# Antibody Fv variants against an Endozoicomonas helix-turn-helix domain-containing protein

The target is a helix-turn-helix domain-containing protein from Endozoicomonas, possibly a single domain of it: MDKPTPGEVIRTYRESRGITLTSMSRVLYCSKSELSLFENNRKPIGKLRRLLWSTIIPEWTPDMLTHEGQKPCNDWQ

The starting Fv, with heavy (H:) and light (L:) chains each numbered sequentially: VH: QITLKESGPTLVKPTQTLTLTCTVSGFSLTSANVHWIRQPPGKALEWLGVITPLGFTTYNAAFMSRLTITKDNSKNQVVLTMNNMDPVDTATYYCARNESSAEYLDYWGQGTLVTVSS VL: DIQMTQSPSSLSASVGDRVTITCKASQDIFDDVAWYQQKPGKAPKLLIYDASNRFTGVPDRFSGSGYGTDFTFTISSLQPEDIATYFCQQYESQPKTFGQGTKLEIK

All structures and binding effects described here are computed predictions, not experimental measurements.

Trial 1. The mutations are tyrosine in place of H:Pro53, arginine in place of H:Leu54 and serine in place of L:Tyr91. The proline rests on target Arg11, the leucine covers Arg11, Thr12 and Glu15, and L:Tyr91 grazes Thr20 and Lys32. Should these be made, predicted recognition of the target deteriorates, so the starting design remains the parent. The variant cannot be placed reliably, though an arginine beside target Arg11 may be repelled.

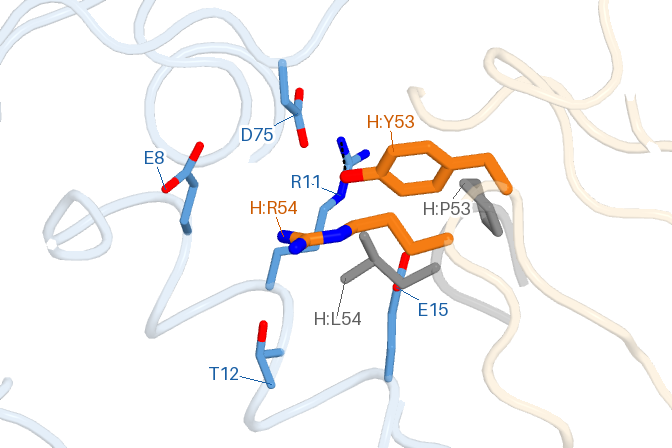
H:Tyr53 and H:Arg54 near target Arg11, Thr12 and Glu15, with old side chains gray, new ones orange and target residues blue. Only one of the repeated predictions is pictured each time, with dashes for its possible hydrogen bonds; a bond that most other predictions lack is treated as absent in the text.

Trial 2. Aspartate goes in place of L:Glu92, which forms a salt bridge with target Arg26 and hydrogen bonds with Thr20 and Ser23. If this is engineered in, the target is expected to find the Fv a largely unchanged partner, and the parent stays. Aspartate keeps the salt bridge and backbone bonds, suggesting that the lost side-chain bond to Ser23 matters little.

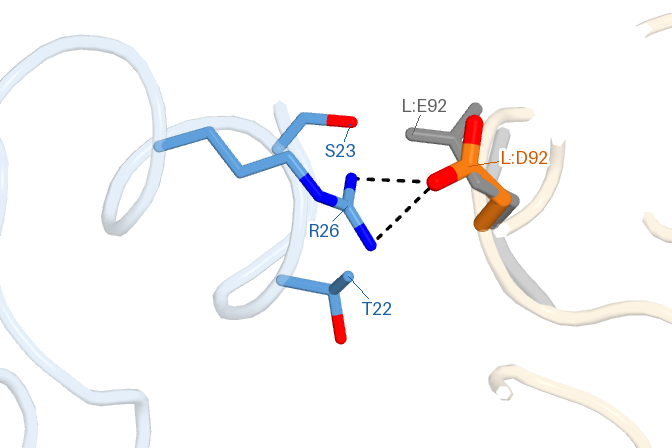
Aspartate in place of L:Glu92, beside target Thr22, Ser23 and Arg26.

Trial 3. Threonine goes in place of H:Pro53, which lies against target Arg11, and aspartate in place of H:Glu103, which touches target Leu21 and bonds to its backbone. Predicted binding after these mutations is stronger, and the variant becomes the parent. H:Thr53 hydrogen-bonds to Arg11 and Glu15, while H:Asp103 bonds to the backbone of Leu21 and Thr22 and to the Thr22 side chain. The shorter acid may fit the exposed amides at the start of this helix better, but either mutation could supply the gain.

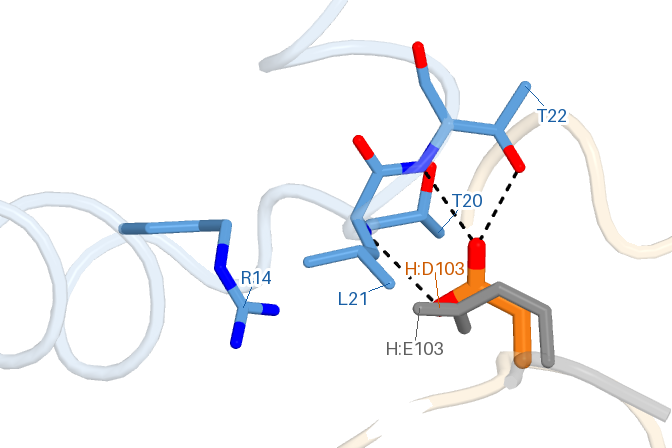
Aspartate in place of H:Glu103, beside target Thr20, Leu21 and Thr22.

Trial 4. This trial puts tryptophan in place of H:Ala102, threonine in place of H:Asp103 and glutamate in place of L:Asp50. The alanine brushes target Leu21, H:Asp103 holds Thr20 through Thr22, and L:Asp50 pairs with Lys32. Should these be made, modelled recognition deteriorates sharply, and the parent is kept. No dependable complex emerges; added bulk and the missing H:103 carboxylate are both plausible causes.

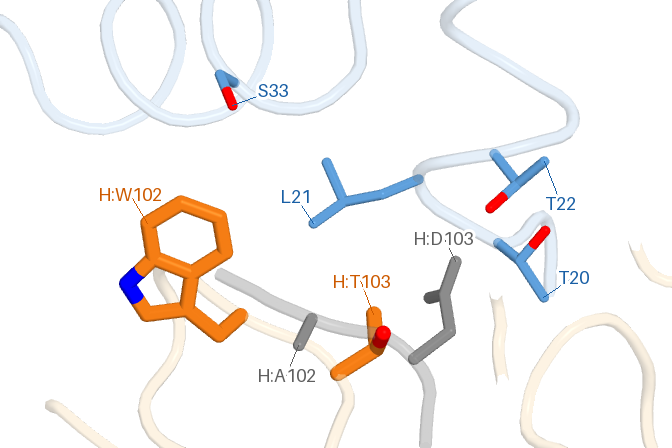
H:Trp102 and H:Thr103 near target Thr20, Leu21, Thr22 and Ser33.

Trial 5. Serine goes in place of H:Thr53, glutamate in place of L:Phe30 and asparagine in place of L:Glu92. The threonine bonds to target Arg11 and Glu15, and both light-chain residues contact Arg26. If these are introduced, the target is predicted to find an about equally tight partner, so the parent stands. H:Ser53 bonds only to Arg11, and L:Asn92 retains the backbone bonds to Thr20 and Ser23. L:Glu30 forms a salt bridge with Arg26, perhaps offsetting those lost from L:92 and L:Asp32.

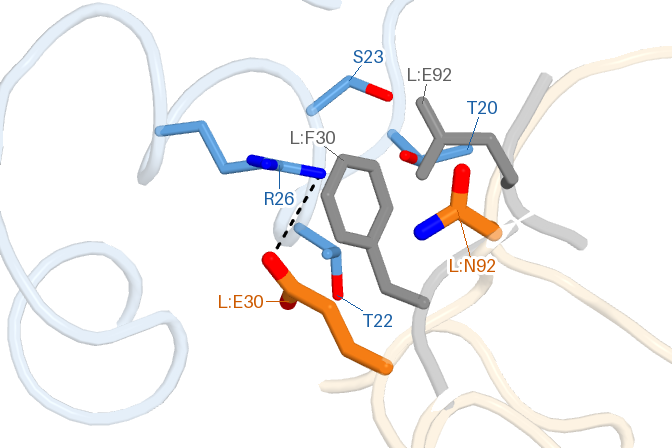
L:Glu30 and L:Asn92 near target Thr20, Ser23 and Arg26.

Trial 6. The mutations are lysine in place of H:Asn33 and tyrosine in place of both H:Phe56 and L:Glu92. The asparagine skims target Glu15, the phenylalanine lies across Thr12, Glu15 and Ser16, and the glutamate engages Thr20, Ser23 and Arg26. Computed binding afterward is about the same, and none is retained. H:Tyr56 covers the same patch, L:Tyr92 trades the salt bridge for contact with Thr22 and Ser23, and H:Lys33 sits near the like-charged target Arg14. Gains and losses may cancel.

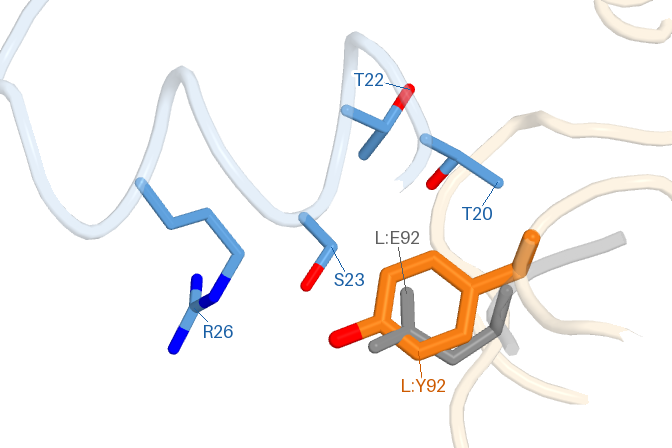
Tyrosine in place of L:Glu92, beside target Thr22, Ser23 and Arg26.

Trial 7. Histidine goes in place of both H:Asp103, which bonds to target Leu21 and Thr22, and L:Glu92, which pairs with Arg26. Should both be made, predicted recognition falls steeply, and the parent stays. The binding geometry is uncertain. Since L:92 has accepted neutral residues, the mutation at H:103 is the likelier cause.

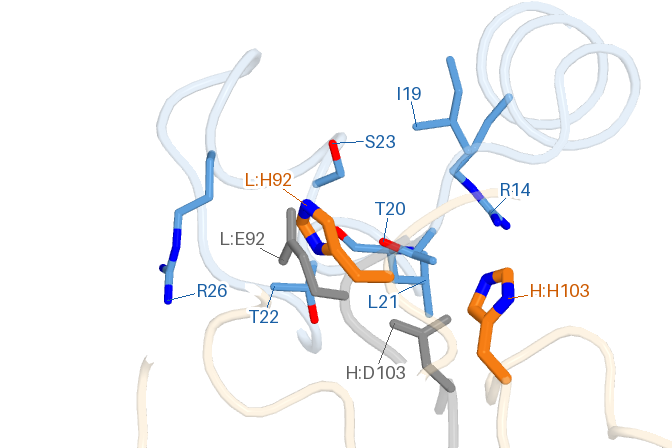
H:His103 and L:His92 near target Leu21, Thr22, Ser23 and Arg26.

Trial 8. Tyrosine goes in place of H:Phe56, over target Thr12, Glu15 and Ser16, and methionine in place of L:Phe30, against Arg26. If these are built in, the target is expected to find much the same partner, and the parent is kept. Both new residues preserve their predecessors' contacts, suggesting that L:30 does not need an aromatic ring.

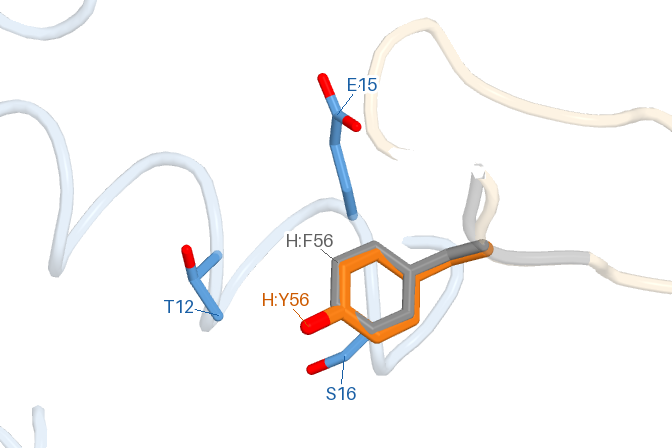
Tyrosine in place of H:Phe56, beside target Thr12, Glu15 and Ser16.

Trial 9. This trial puts tyrosine in place of H:Ser101, which lightly touches target Leu21 and Ser36, and valine in place of H:Asp103, which bonds to Leu21 and Thr22. Predicted binding after the pair is far weaker, and both are dropped. The model settles on no clear arrangement, but a likely reason is that valine's side chain cannot accept hydrogen bonds.

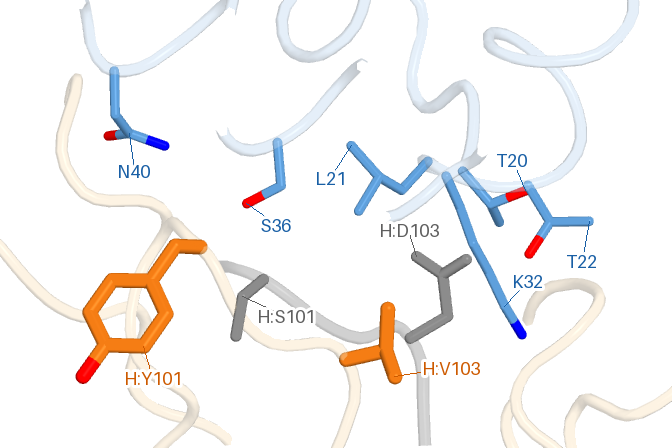
H:Tyr101 and H:Val103 near target Leu21, Thr22 and Ser36.

Trial 10. The only mutation is tyrosine in place of H:Phe56, whose ring meets target Thr12, Glu15 and Ser16. Should it be made, modelled recognition continues essentially unaltered, and the parent stands. Tyrosine rests on the same helical surface, and its hydroxyl appears to add nothing.

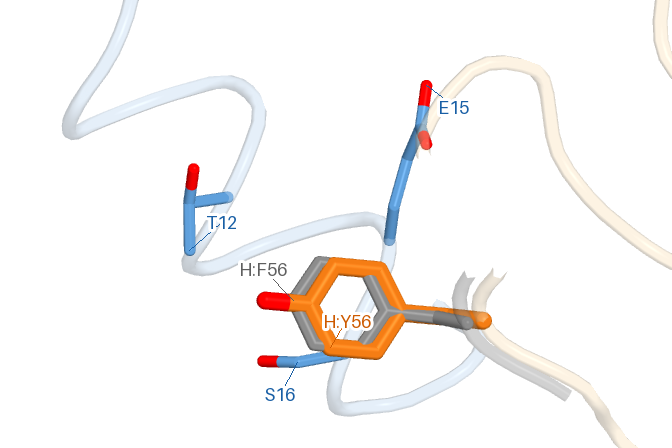
The lone mutation to H:Tyr56, with target Thr12, Glu15 and Ser16.

Trial 11. Threonine goes in place of both H:Phe56 and H:Asp103, with glutamate in place of L:Phe30. The old residues contact the target around Glu15, around Leu21 and at Arg26, respectively. If these are engineered in, the target is predicted to find a much looser partner, so the parent stays. The new contacts cannot be assigned. L:Glu30 is tolerated in trial 5, which points toward the lost heavy-chain ring or carboxylate.

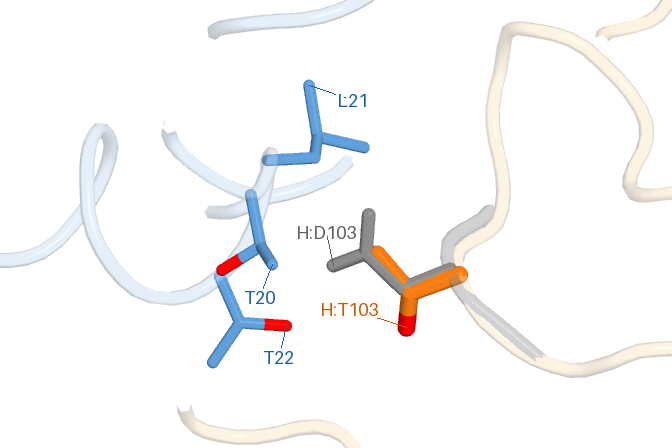
Threonine in place of H:Asp103, overlaid on the parent's pose beside target Thr20, Leu21 and Thr22.

Trial 12. Tryptophan goes in place of H:Asp103, which sits against target Thr20 and bonds to Leu21 and Thr22. Computed binding after this mutation is far weaker, and the parent is kept. Although no trustworthy pose results, the loss here traces to H:103 alone. A bulky indole probably neither fits the site nor replaces the carboxylate's bonds.

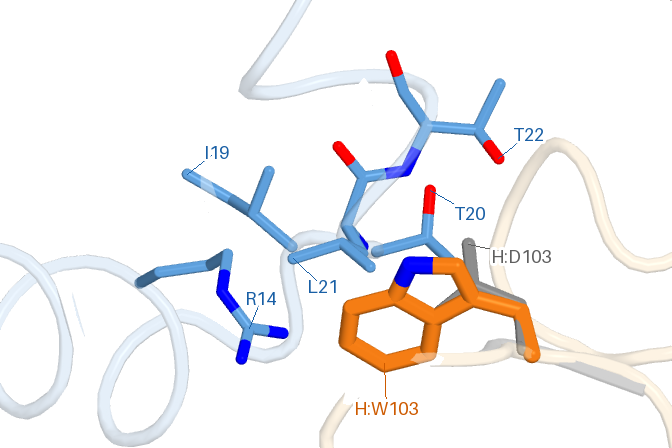
Tryptophan in place of H:Asp103, overlaid on the parent's pose near target Arg14, Leu21 and Thr22.

Trial 13. Aspartate goes in place of H:Ser100, which has only glancing contact with target Arg11, Arg14, Leu21, Ser36 and Asn40. Should it be made, predicted recognition improves, and this variant becomes the parent. H:Asp100 forms a salt bridge with Arg11. That pairing apparently outweighs the hydrogen bonds lost from H:Asp103 to the Thr22 side chain and from L:Glu92 to Ser23.

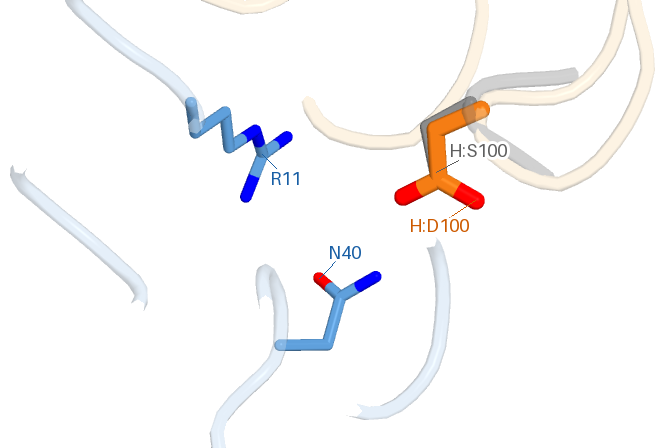
Aspartate in place of H:Ser100, beside target Arg11 and Asn40.

Trial 14. The mutations are lysine in place of H:Thr30, tryptophan in place of H:Ser101 and threonine in place of L:Glu92. The H:Thr30 backbone bonds to target Arg11, the serine grazes Leu21 and Ser36, and the glutamate engages Thr20 and Arg26. If these are introduced, the target is expected to find a tighter partner, and all three carry forward. L:Thr92 gives up the salt bridge but regains a backbone bond to Ser23, while H:Lys30 and H:Trp101 hardly reach the target. These contacts do not explain the gain.

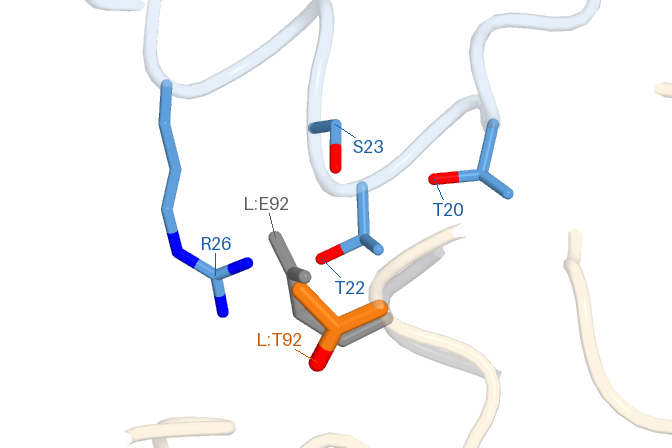
Threonine in place of L:Glu92, beside target Thr20, Ser23 and Arg26.

Trial 15. Glycine goes in place of L:Ser93, which makes only slight contact with target Thr20. Predicted binding after this mutation is far weaker, and the parent stands. Glycine has no lasting target contact, and hydrogen bonds from L:Thr92 to Thr20 and from L:Asp32 to Thr22 disappear. Its flexibility may loosen the loop that positions the L:92 backbone.

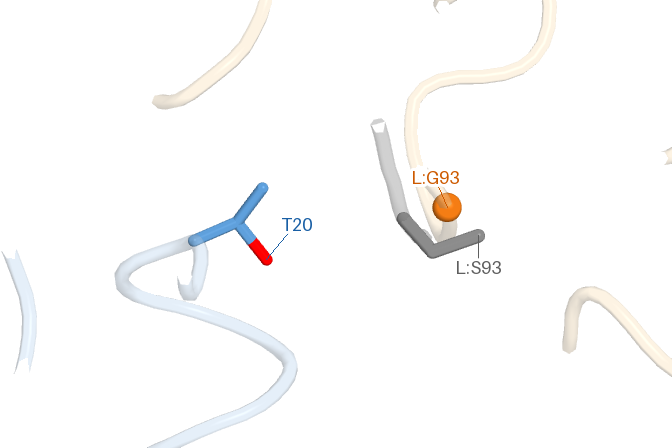
Glycine in place of L:Ser93, beside target Thr20.

Trial 16. This trial puts histidine in place of H:Thr52, glutamate in place of L:Thr92 and tyrosine in place of L:Gln94. H:Thr52 hydrogen-bonds to target Glu15, L:Thr92 to Thr20 and Ser23, and L:Gln94 to the Gly18 backbone. Should these be made, modelled recognition improves, giving a new parent. H:His52 leans on Glu15 without the hydrogen bond, L:Glu92 restores the Arg26 salt bridge, and L:Tyr94 lies over Gly18 and Thr20. A flat ring may suit the loop surface that glycine leaves open, but no mutation's share is isolated.

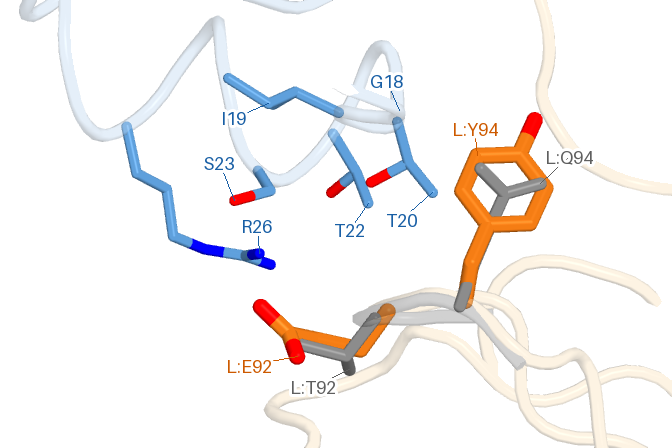
L:Glu92 and L:Tyr94 near target Gly18, Thr20 and Arg26.

Trial 17. Threonine goes in place of H:His52, which touches target Glu15, and glutamate in place of H:Asp100, which in this parent engages Arg11, Ser36 and Asn40. If both are engineered in, the target is predicted to find a much looser partner, and neither is kept. H:Thr52 recovers its bond to Glu15, while H:Glu100 keeps the Arg11 salt bridge but loses Ser36 and Asn40. The longer acid may fit poorly, though removing the histidine could also contribute.

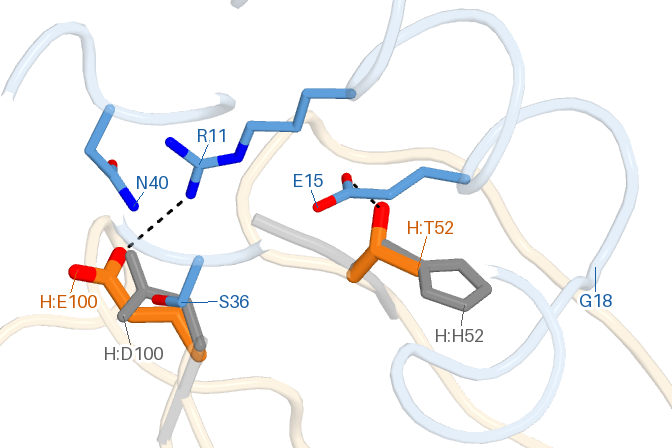
H:Thr52 and H:Glu100 near target Arg11, Glu15, Ser36 and Asn40.

The best design overall comes from trial 16 and is predicted to bind far better than the start, through a confidently modelled interface. It differs by H:Lys30, H:His52, H:Thr53, H:Asp100, H:Trp101, H:Asp103 and L:Tyr94.

Its sequence is: VH: QITLKESGPTLVKPTQTLTLTCTVSGFSLKSANVHWIRQPPGKALEWLGVIHTLGFTTYNAAFMSRLTITKDNSKNQVVLTMNNMDPVDTATYYCARNEDWADYLDYWGQGTLVTVSS VL: DIQMTQSPSSLSASVGDRVTITCKASQDIFDDVAWYQQKPGKAPKLLIYDASNRFTGVPDRFSGSGYGTDFTFTISSLQPEDIATYFCQQYESYPKTFGQGTKLEIK

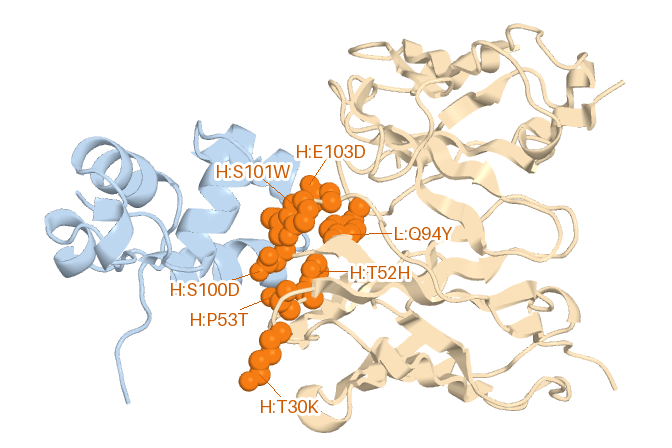
The final complex, with the target pale blue, the binder pale orange and side chains that differ from the start as orange spheres.

Against this target, the predictions favor short acidic side chains in the third heavy-chain loop. H:Asp103 accepts hydrogen bonds from the backbone of target Leu21 and Thr22, and H:Asp100 pairs with target Arg11 while also reaching Ser36 and Asn40. Along the target helix from Arg11 to Ser16, the favored design combines nonpolar cover from H:Leu54 and a ring at H:56, either phenylalanine or tyrosine, with a small hydroxyl residue at H:53 and histidine at H:52.

On the light chain, it sets L:Asp32 and L:Asp50 opposite target Arg26 and Lys32, and L:Tyr94 over target Gly18 and Thr20. L:30 and L:92 accept varied side chains, the latter probably because it holds target Thr20 through its backbone.

The predictions argue against giving up the acid at H:103, since every variant that does so fares far worse, and against glycine at L:93, however little the serine there touches the target. Glutamate at H:100, tyrosine at H:53, arginine at H:54 and threonine at H:56 also warrant caution, although each is tested only alongside other mutations.